User: The target is an amidase domain-containing protein from Gammaproteobacteria.

Target sequence: MEEFYKLSIKEKLKGLTESTFSSLELTESYLQRIKKVDKKINSFITVLEDKAIESARESDKRYKEGATLPLDGIPIAHKDIFCTEGVLTTCGSKMLSNFVSPYSSTVVENFLANGSVVLGKTNMDEFAMGSSNETSYFGAVNNPWRGNYVPGGSSGGSAACVSAGLAAGATATDTGGFYKTTSSSLRINRN

Starting minibinder: MSKDERMFRLHYEVLREVREASSDEEVRKFMEQLIKNAENEEDREFAKHLKESVEAYLKERSQ

A model of the two together, with the target as the first chain:
């Protein structure tokens, strides 16, 4: 089994362009790592296995046809504060634990427009702006590098999933709600 | 206000209301007003979906 998670995003894009591996192979590798590892880390609230596989296949079709996009086929996770159309978007809260968003945030739309594969939604402190007496309804995040990783509060699942090789990159926010990614090599303009 | 800012604001206002309201009925009234005052159809649809989740939550926590 290939250790794709060790490759940078640039190296992943190079491999996809040169057909050293496919987005499907890359995506399935991440999904299998999530199944194996994430019960211990708890970095994901929702894993979108079927949608990720479908998106990876569409990406592979684009690579075959030569009509590729800037992040085509790269498996990305989104912090669960970012609305994702048709997908559970809980903000880490019990109150929204059944909320399926009717549309996508601009951040998610931009990643989709760039060809990324959505792996899932990452765990976070409830609503990032202070507790309503509940830490994440979905349990605490545990970072394997430190055991008890605390990445500045609200974006713990995004930091942990990238750190543990469960996604190539992830969206997050700072304390003020500003968009950021956990990959320093990835820059996408906020609207 | 951007779409992302409107979505974030709507989530925050609902969480705050659920936390701070004196009763579940106050929360329900707030949700109806949120839908009524939506600036556009996208925000109205978003607020309707939020109301469904809030209602399920209120029923679960009641007595």
């Amino acid at each position: 089994m290939e250790e794709f998670y060790k490759l940078s995003i640039k190296e992943k894009l190079k491999g996809l362009t040169e057909s050293t591996f496919s987005s499907l192979e890359l995506t399935e590798s991440y999904l299998q790592r999530i199944k194996k590892v994430d019960k211990k880390i708890n970095s994901f609230i929702t894993v979108l296995e079927d949608k990720a596989i479908e998106s990876a296949r569409e990406s592979d079709k684009r690579y075959k046809e030569g009509a590729t996009l800037p992040l085509d086929g790269i498996p990305i996770a989104h912090k669960d504060i970012f609305c994702t159309e048709g997908v559970l978007t809980t903000c880490g809260s019990k109150m929204l634990s059944n909320f399926v968003s009717p549309y996508s945030s601009t951040v998610v739309e931009n990643f989709l427009a760039n060809g990324s594969v959505v792996l899932g939604k990452t765990n976070m402190d409830e609503f990032a702006m202070g507790s309503s007496n509940e830490t994440s309804y979905f349990g605490a995040v545990n970072n394997p590098w430190r055991g008890n990783y605390v990445p500045g509060g609200s974006s713990g699942g995004s930091a942990a999933c990238v750190s543990a090789g469960l996604a190539a990159g992830a969206t997050a926010t700072d304390t003020g709600g500003f968009y950021k990614t956990t990959s320093s090599s990835l820059r996408i303009n906020r609207n | 206000m951007s779409k992302d800012e409107r979505m974030f604001r709507l989530h925050y206002e609902v969480l705050r209301e659920v936390r701070e309201a004196s009763s579940d009925e106050e929360v329900r009234k707030f949700m109806e007003q949120l839908i009524k005052n939506a600036e556009n159809e996208e925000d109205r649809e978003f607020a309707k979906h939020l109301k469904e989740s809030v209602e399920a939550y209120l029923k679960e926590r009641s007595q």

Reply: All the structures and binding outcomes discussed here are computed predictions, not measurements.

User: Could changing the binder with Y12S and R19M weaken its interaction with the target?

Reply: Yes, it likely does, so the starting design remains the reference. Both positions lie in the binder's first helix, where Y12 rests against target M129 and R19 has no steady partner. The variant cannot be placed confidently. Losing the tyrosine ring may matter, but the two changes cannot be separated.

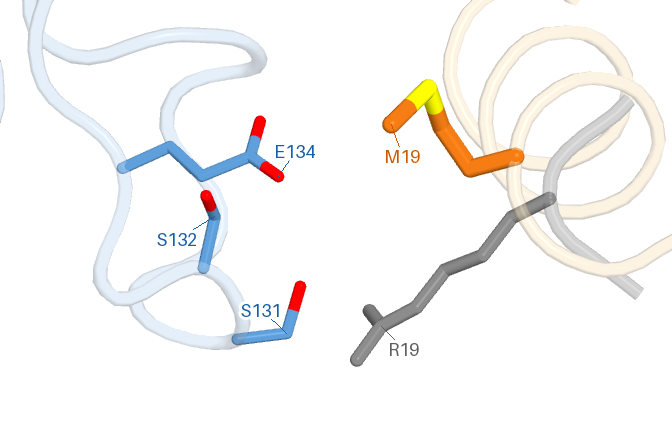
R19M near target S131, S132 and E134, with the old side chain gray, the new one orange and target residues blue. Dashes in these pictures mark polar contacts in a single prediction; only those that persist from model to model count as bonds in the text.

User: Is it correct to say that V14P with E42M outperforms the reference?

Reply: No, it is predicted to underperform. In the reference, V14 meets target M95, and E42, in the third helix, meets target Y103. The variant has no reliable pose. Proline lacks the backbone NH a helix needs, so it may distort the first helix.

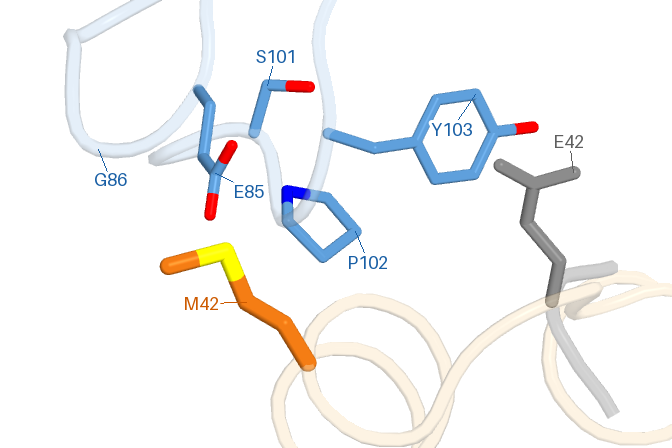
E42M laid onto the earlier design's pose, near target S101, P102 and Y103.

User: Would the binder bind better or worse after F46S and Y57H?

Reply: Worse, the predictions say. Both rings project from the third helix: F46 covers target C83, F99, P102 and Y103, while Y57 lies against target K94 and M95. No dependable pose emerges, plausibly because smaller, more polar side chains give up too much hydrophobic surface.

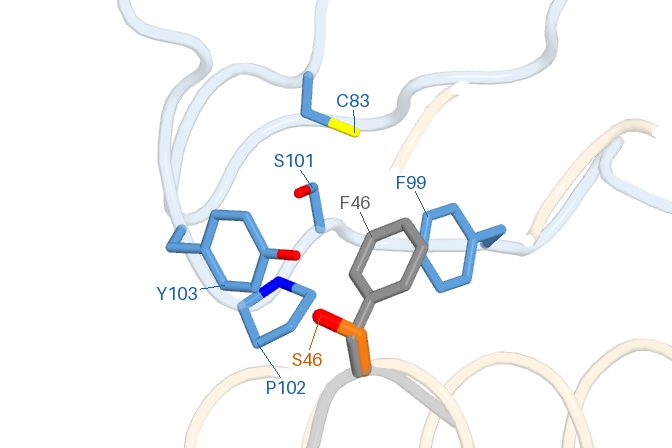
F46S laid onto the earlier design's pose, beside target C83, F99, P102 and Y103.

User: Is the F8W and L50R variant predicted to strengthen or weaken binding?

Reply: To weaken it. In the reference, F8 touches target I81 and L50 touches target F99, whereas the variant's placement is uncertain. Tryptophan may be too bulky, or arginine may bring a charge into a nonpolar patch.

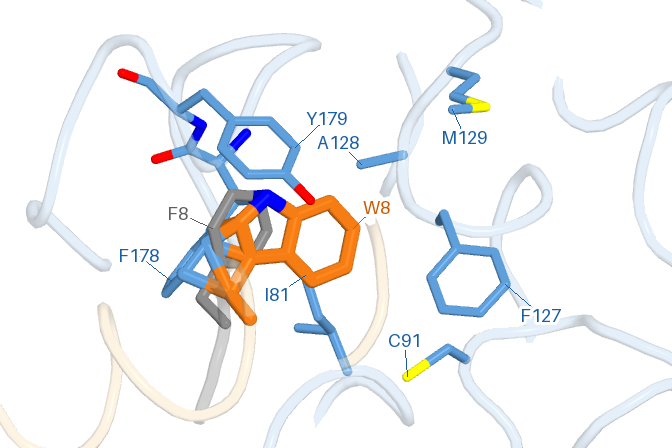
F8W among target I81, F127, M129 and F178.

User: Could F8I with H11Q weaken the interaction?

Reply: Unlikely; it should strengthen it greatly, and this becomes the reference. I8 keeps the contact with target I81. H11 lay against target C91, L96 and F127, while Q11 touches C91 and hydrogen bonds to the backbone of I81.

The surroundings shift too. Binder L15 and L50 reach target L96 and binder R19 reaches target F127, while binder Y12 leaves target M129 and binder V14 and V54 leave target M95. Trading two rings for slimmer side chains may let the helix settle better, though neither change earns the credit alone.

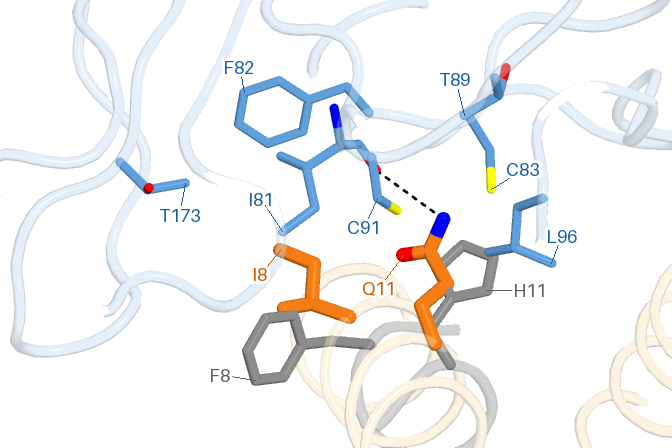
H11Q and F8I beside target I81, C83, C91 and L96.

User: Does E45M outperform this reference?

Reply: No, predicted binding is on par, so it is not kept. E45, in the third helix, only grazes target Y103, and methionine finds no steady partner. Binder K3 picks up a contact with Y103, without evident benefit.

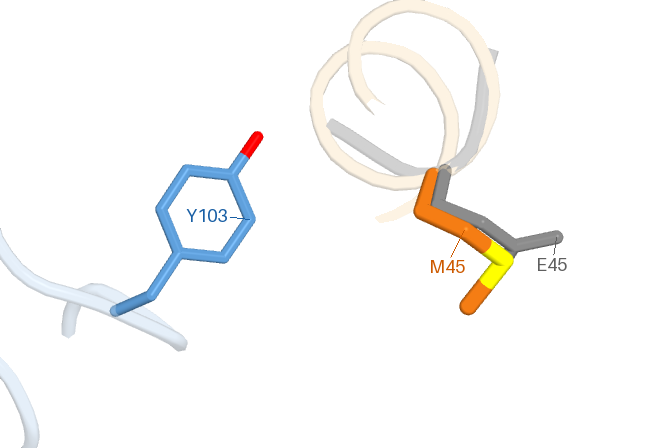
E45M near target Y103.

User: Would binding be better or worse after E5Q and I8V?

Reply: Worse, going by the predictions. Position 5 loses a faint contact with target F178, V8 still touches target I81, and binder R19 gains a salt bridge to target E126. Valine may fill the space less well than isoleucine, but the contacts do not clearly explain the drop.

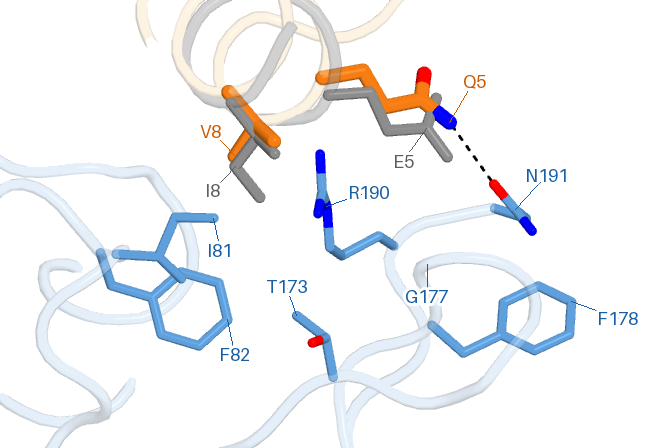
I8V and E5Q near target I81, F82 and F178.

User: Are E45W and S53H predicted to strengthen or weaken binding?

Reply: To weaken it. W45 has no lasting target contact. S53, in the third helix, sits against target F99; H53 also reaches M95, L96 and N98 and hydrogen bonds to the M95 backbone. Binder K3 and V54 gain contacts, but binder L50 loses target L96. The histidine may be wedging the helix away despite its extra contacts.

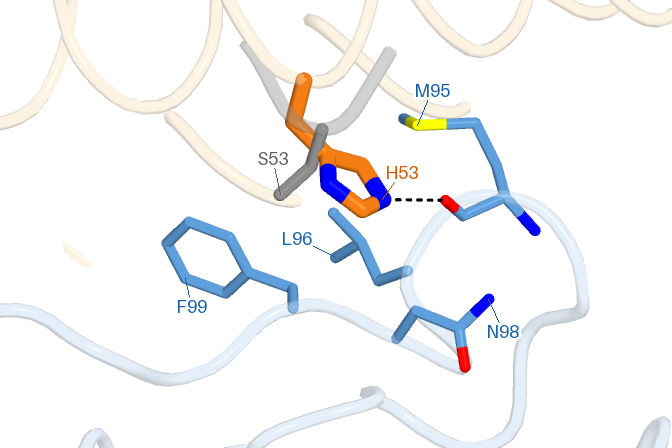
S53H beside target M95, L96, N98 and F99.

User: Could L15I with E45V weaken the interaction?

Reply: Unlikely; it should strengthen it, and the pair enters the reference. I15 keeps leucine's contacts with target M95, L96 and F127 and trades C91 for S93. V45 settles against target Y103, which glutamate only brushed. These branched, nonpolar side chains may fit their patches more closely. The gain comes even though binder Q11 loses its hydrogen bond to target I81.

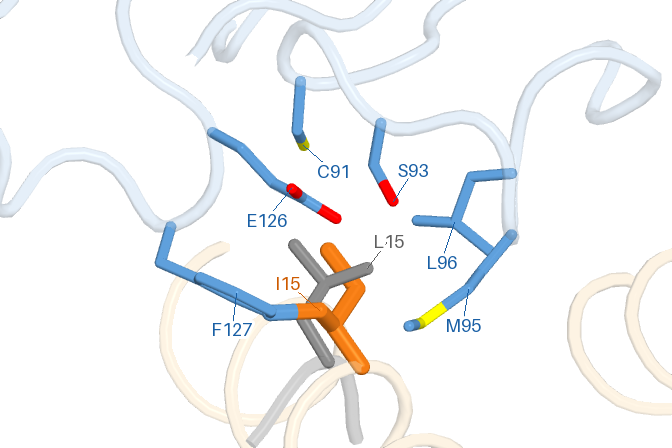
L15I among target C91, S93, M95, L96 and F127.

User: Does I15F with S53L outperform the reference?

Reply: No, it is predicted to underperform badly. In the reference, I15 nestles among target S93, M95, L96 and F127, and S53 touches target F99 and hydrogen bonds to its backbone. The variant has no trustworthy pose, suggesting that at least one site cannot take the added bulk.

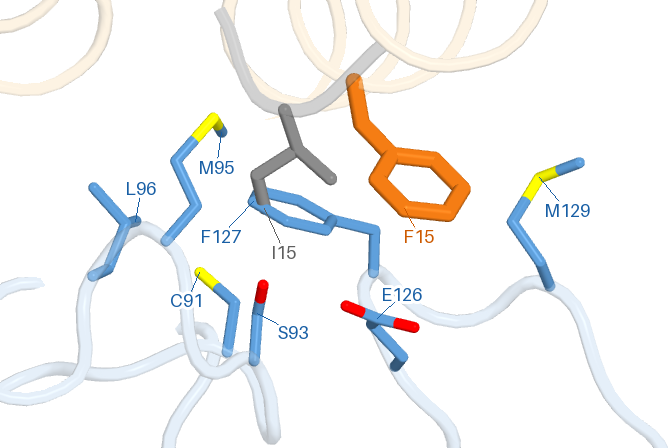
I15F beside target S93, M95, L96 and F127.

User: Would the binder bind better or worse after E39D?

Reply: Neither; predicted binding is similar, and the reference stays. This binder loop position has no steady target contact with either acid, so shortening it probably matters little.

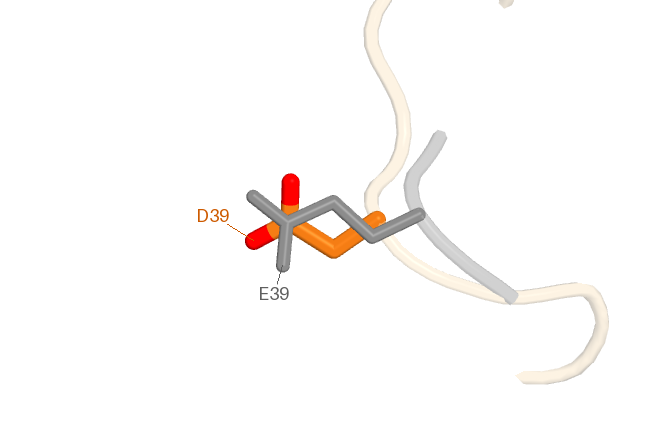
E39D, with no target residue close enough to be drawn.

User: Is D4T with Q11F predicted to strengthen or weaken binding?

Reply: To weaken it. D4, early in the first helix, hydrogen bonds to the backbone of target T106 and V107 and to the T106 side chain. T4 keeps only the backbone bonds and lacks the charge. F11 adds target C83, F99 and F127 to glutamine's C91 and L96. Binder K3, Y12 and V14 gain contacts, but I15 loses target S93 and L96. The ring may displace I15, or threonine may be a weaker anchor.

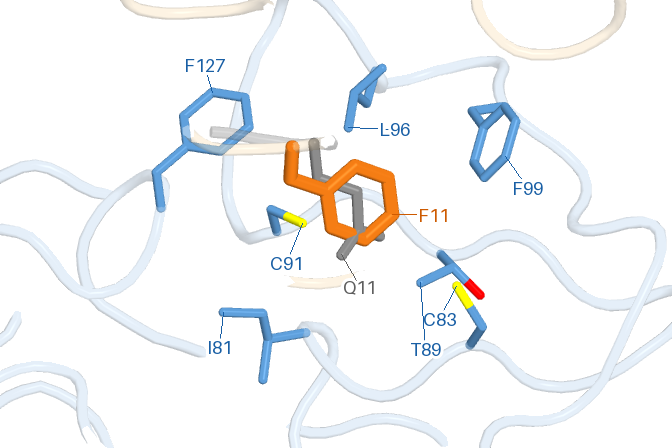
Q11F among target C83, C91, L96, F99 and F127.

User: Could A56F weaken the interaction?

Reply: Unlikely; it should stay similar, and it is not carried forward. A56, in the third helix, just skims target N98, and phenylalanine makes fuller contact. A ring against this polar residue presumably offers little reward.

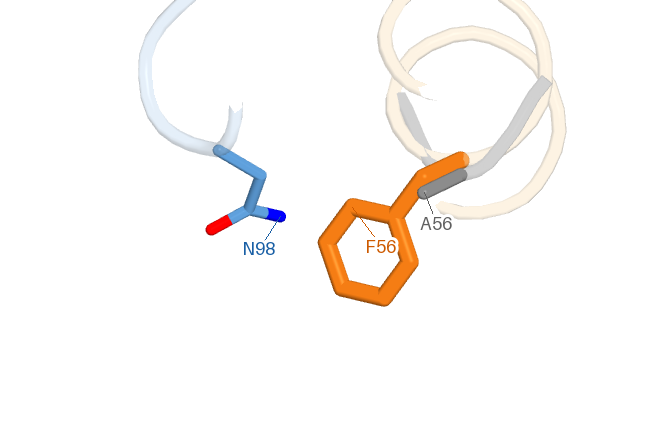
A56F beside target N98.

User: Does D4K with Q11N outperform the reference?

Reply: No, it is predicted to fall far short, with no reliable pose. D4 bonds to target T106 and V107 at the start of a helix, where exposed backbone NH groups favor a negative charge. Lysine reverses that charge and cannot accept those bonds. The shorter N11 may also struggle to reach target C91 and L96 as Q11 does.

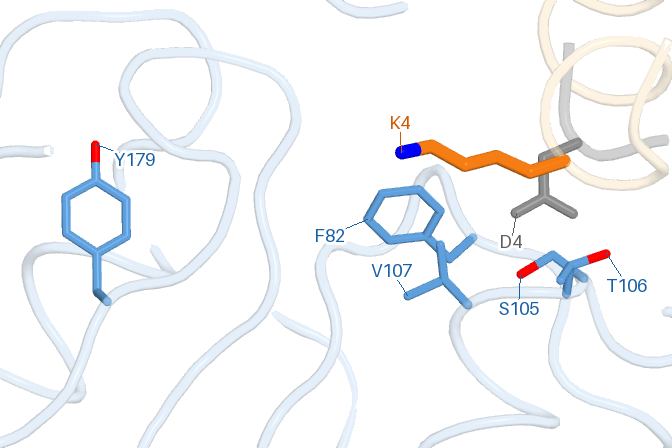
D4K near target S105, T106 and V107.

User: Would binding be better or worse after L50D and Y57F?

Reply: Much worse, according to the predictions. L50 rests on target L96 and F99, which aspartate hardly reaches. F57 retains tyrosine's contacts with target K94 and M95, and binder Y12 gains target A128. The likelier cause is the charge placed beside a hydrophobic patch, though losing the tyrosine hydroxyl could contribute.

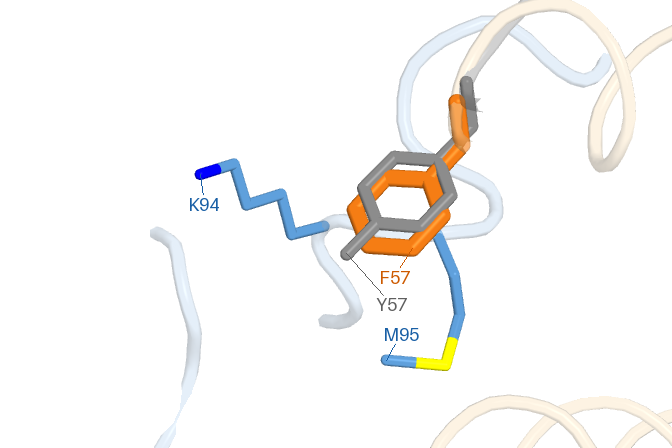
Y57F beside target K94 and M95.

User: Is S53A predicted to strengthen or weaken binding?

Reply: To strengthen it, so it joins the reference. Alanine gives up serine's hydrogen bond to the backbone of target F99 but still touches that residue. Further along the helix, binder A56 now rests on target N98, and binder E60 hydrogen bonds to it. A small side chain that favors helices may let this stretch lie closer to the target loop.

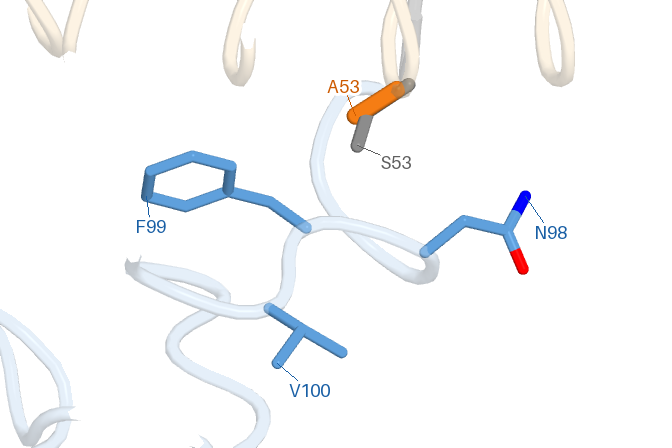
S53A near target N98, F99 and V100.

User: Could D4S with V45M weaken the interaction?

Reply: Yes, it likely weakens it sharply. Of aspartate's bonds to target T106 and V107, serine keeps only the one to the T106 backbone. M45 touches target Y103 but loses valine's contact with P102. Binder F46 gains target Y103, while R19 loses target M95 and E60 loses its bond to target N98. Methionine was tolerated at 45 earlier, which points toward D4S, although it then replaced glutamate rather than valine.

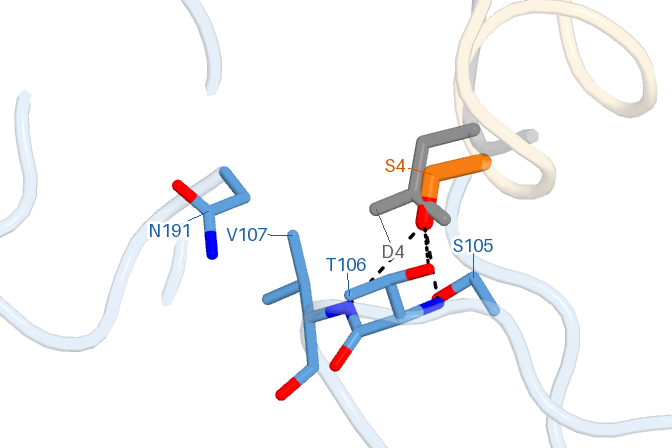
D4S near target S105, T106 and V107.

User: Does R19F with A53T outperform the reference?

Reply: No, it is predicted to do far worse, and it cannot be placed with confidence. In the reference, R19 lies along target M95 and M129 and forms a salt bridge with E126, which phenylalanine cannot make. Threonine also adds a branch where A53 meets target F99. Either could be responsible.

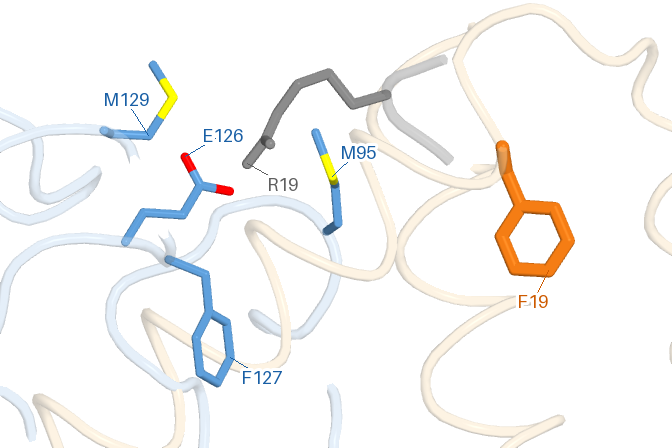
R19F laid onto the earlier design's pose, near target M95, E126, F127 and M129.

User: Which design comes out best overall?

Reply: The one carrying F8I, H11Q, L15I, E45V and S53A. It is predicted to bind far better than the starting design, with a confidently modelled interface.

Final sequence: MSKDERMIRLQYEVIREVREASSDEEVRKFMEQLIKNAENEEDRVFAKHLKEAVEAYLKERSQ

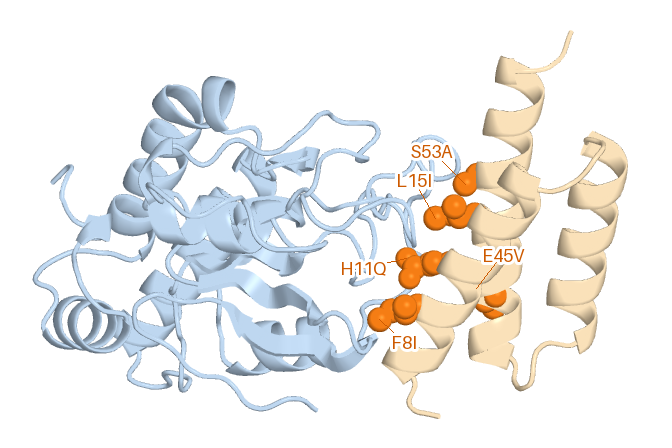
The whole final complex, with the target pale blue, the binder pale orange and the side chains that differ from the start as orange spheres.

User: What does this target want from a binder?

Reply: The predictions favor two helices laid over its largely hydrophobic loops, with polar anchors at the edges. Most changes came in pairs, so preferences at single positions are largely inferred.

On the binder's first helix, they favor aspartate at 4 to cap the target helix at T106 and V107, with K3 pairing with target E109 and M7 covering target C83 and Y103. Isoleucines at 8 and 15 and glutamine at 11 suit the surface formed by target I81, C91, M95, L96 and F127, and R19 supplies a salt bridge to target E126.

On the third helix, they favor nonpolar V45, F46 and L50 against target L96, F99, P102 and Y103, a small alanine at 53, and Y57 against target K94 and M95. Binder E60 adds a hydrogen bond to target N98, while the changes tried at 39 and 56 make little difference.

The predictions disfavor variants that replace D4, put a charge at 50, shrink the rings at 46 and 57, place proline in the first helix, or add bulk at 8, 11, 15 or 53. A close fit appears to matter more than extra contacts.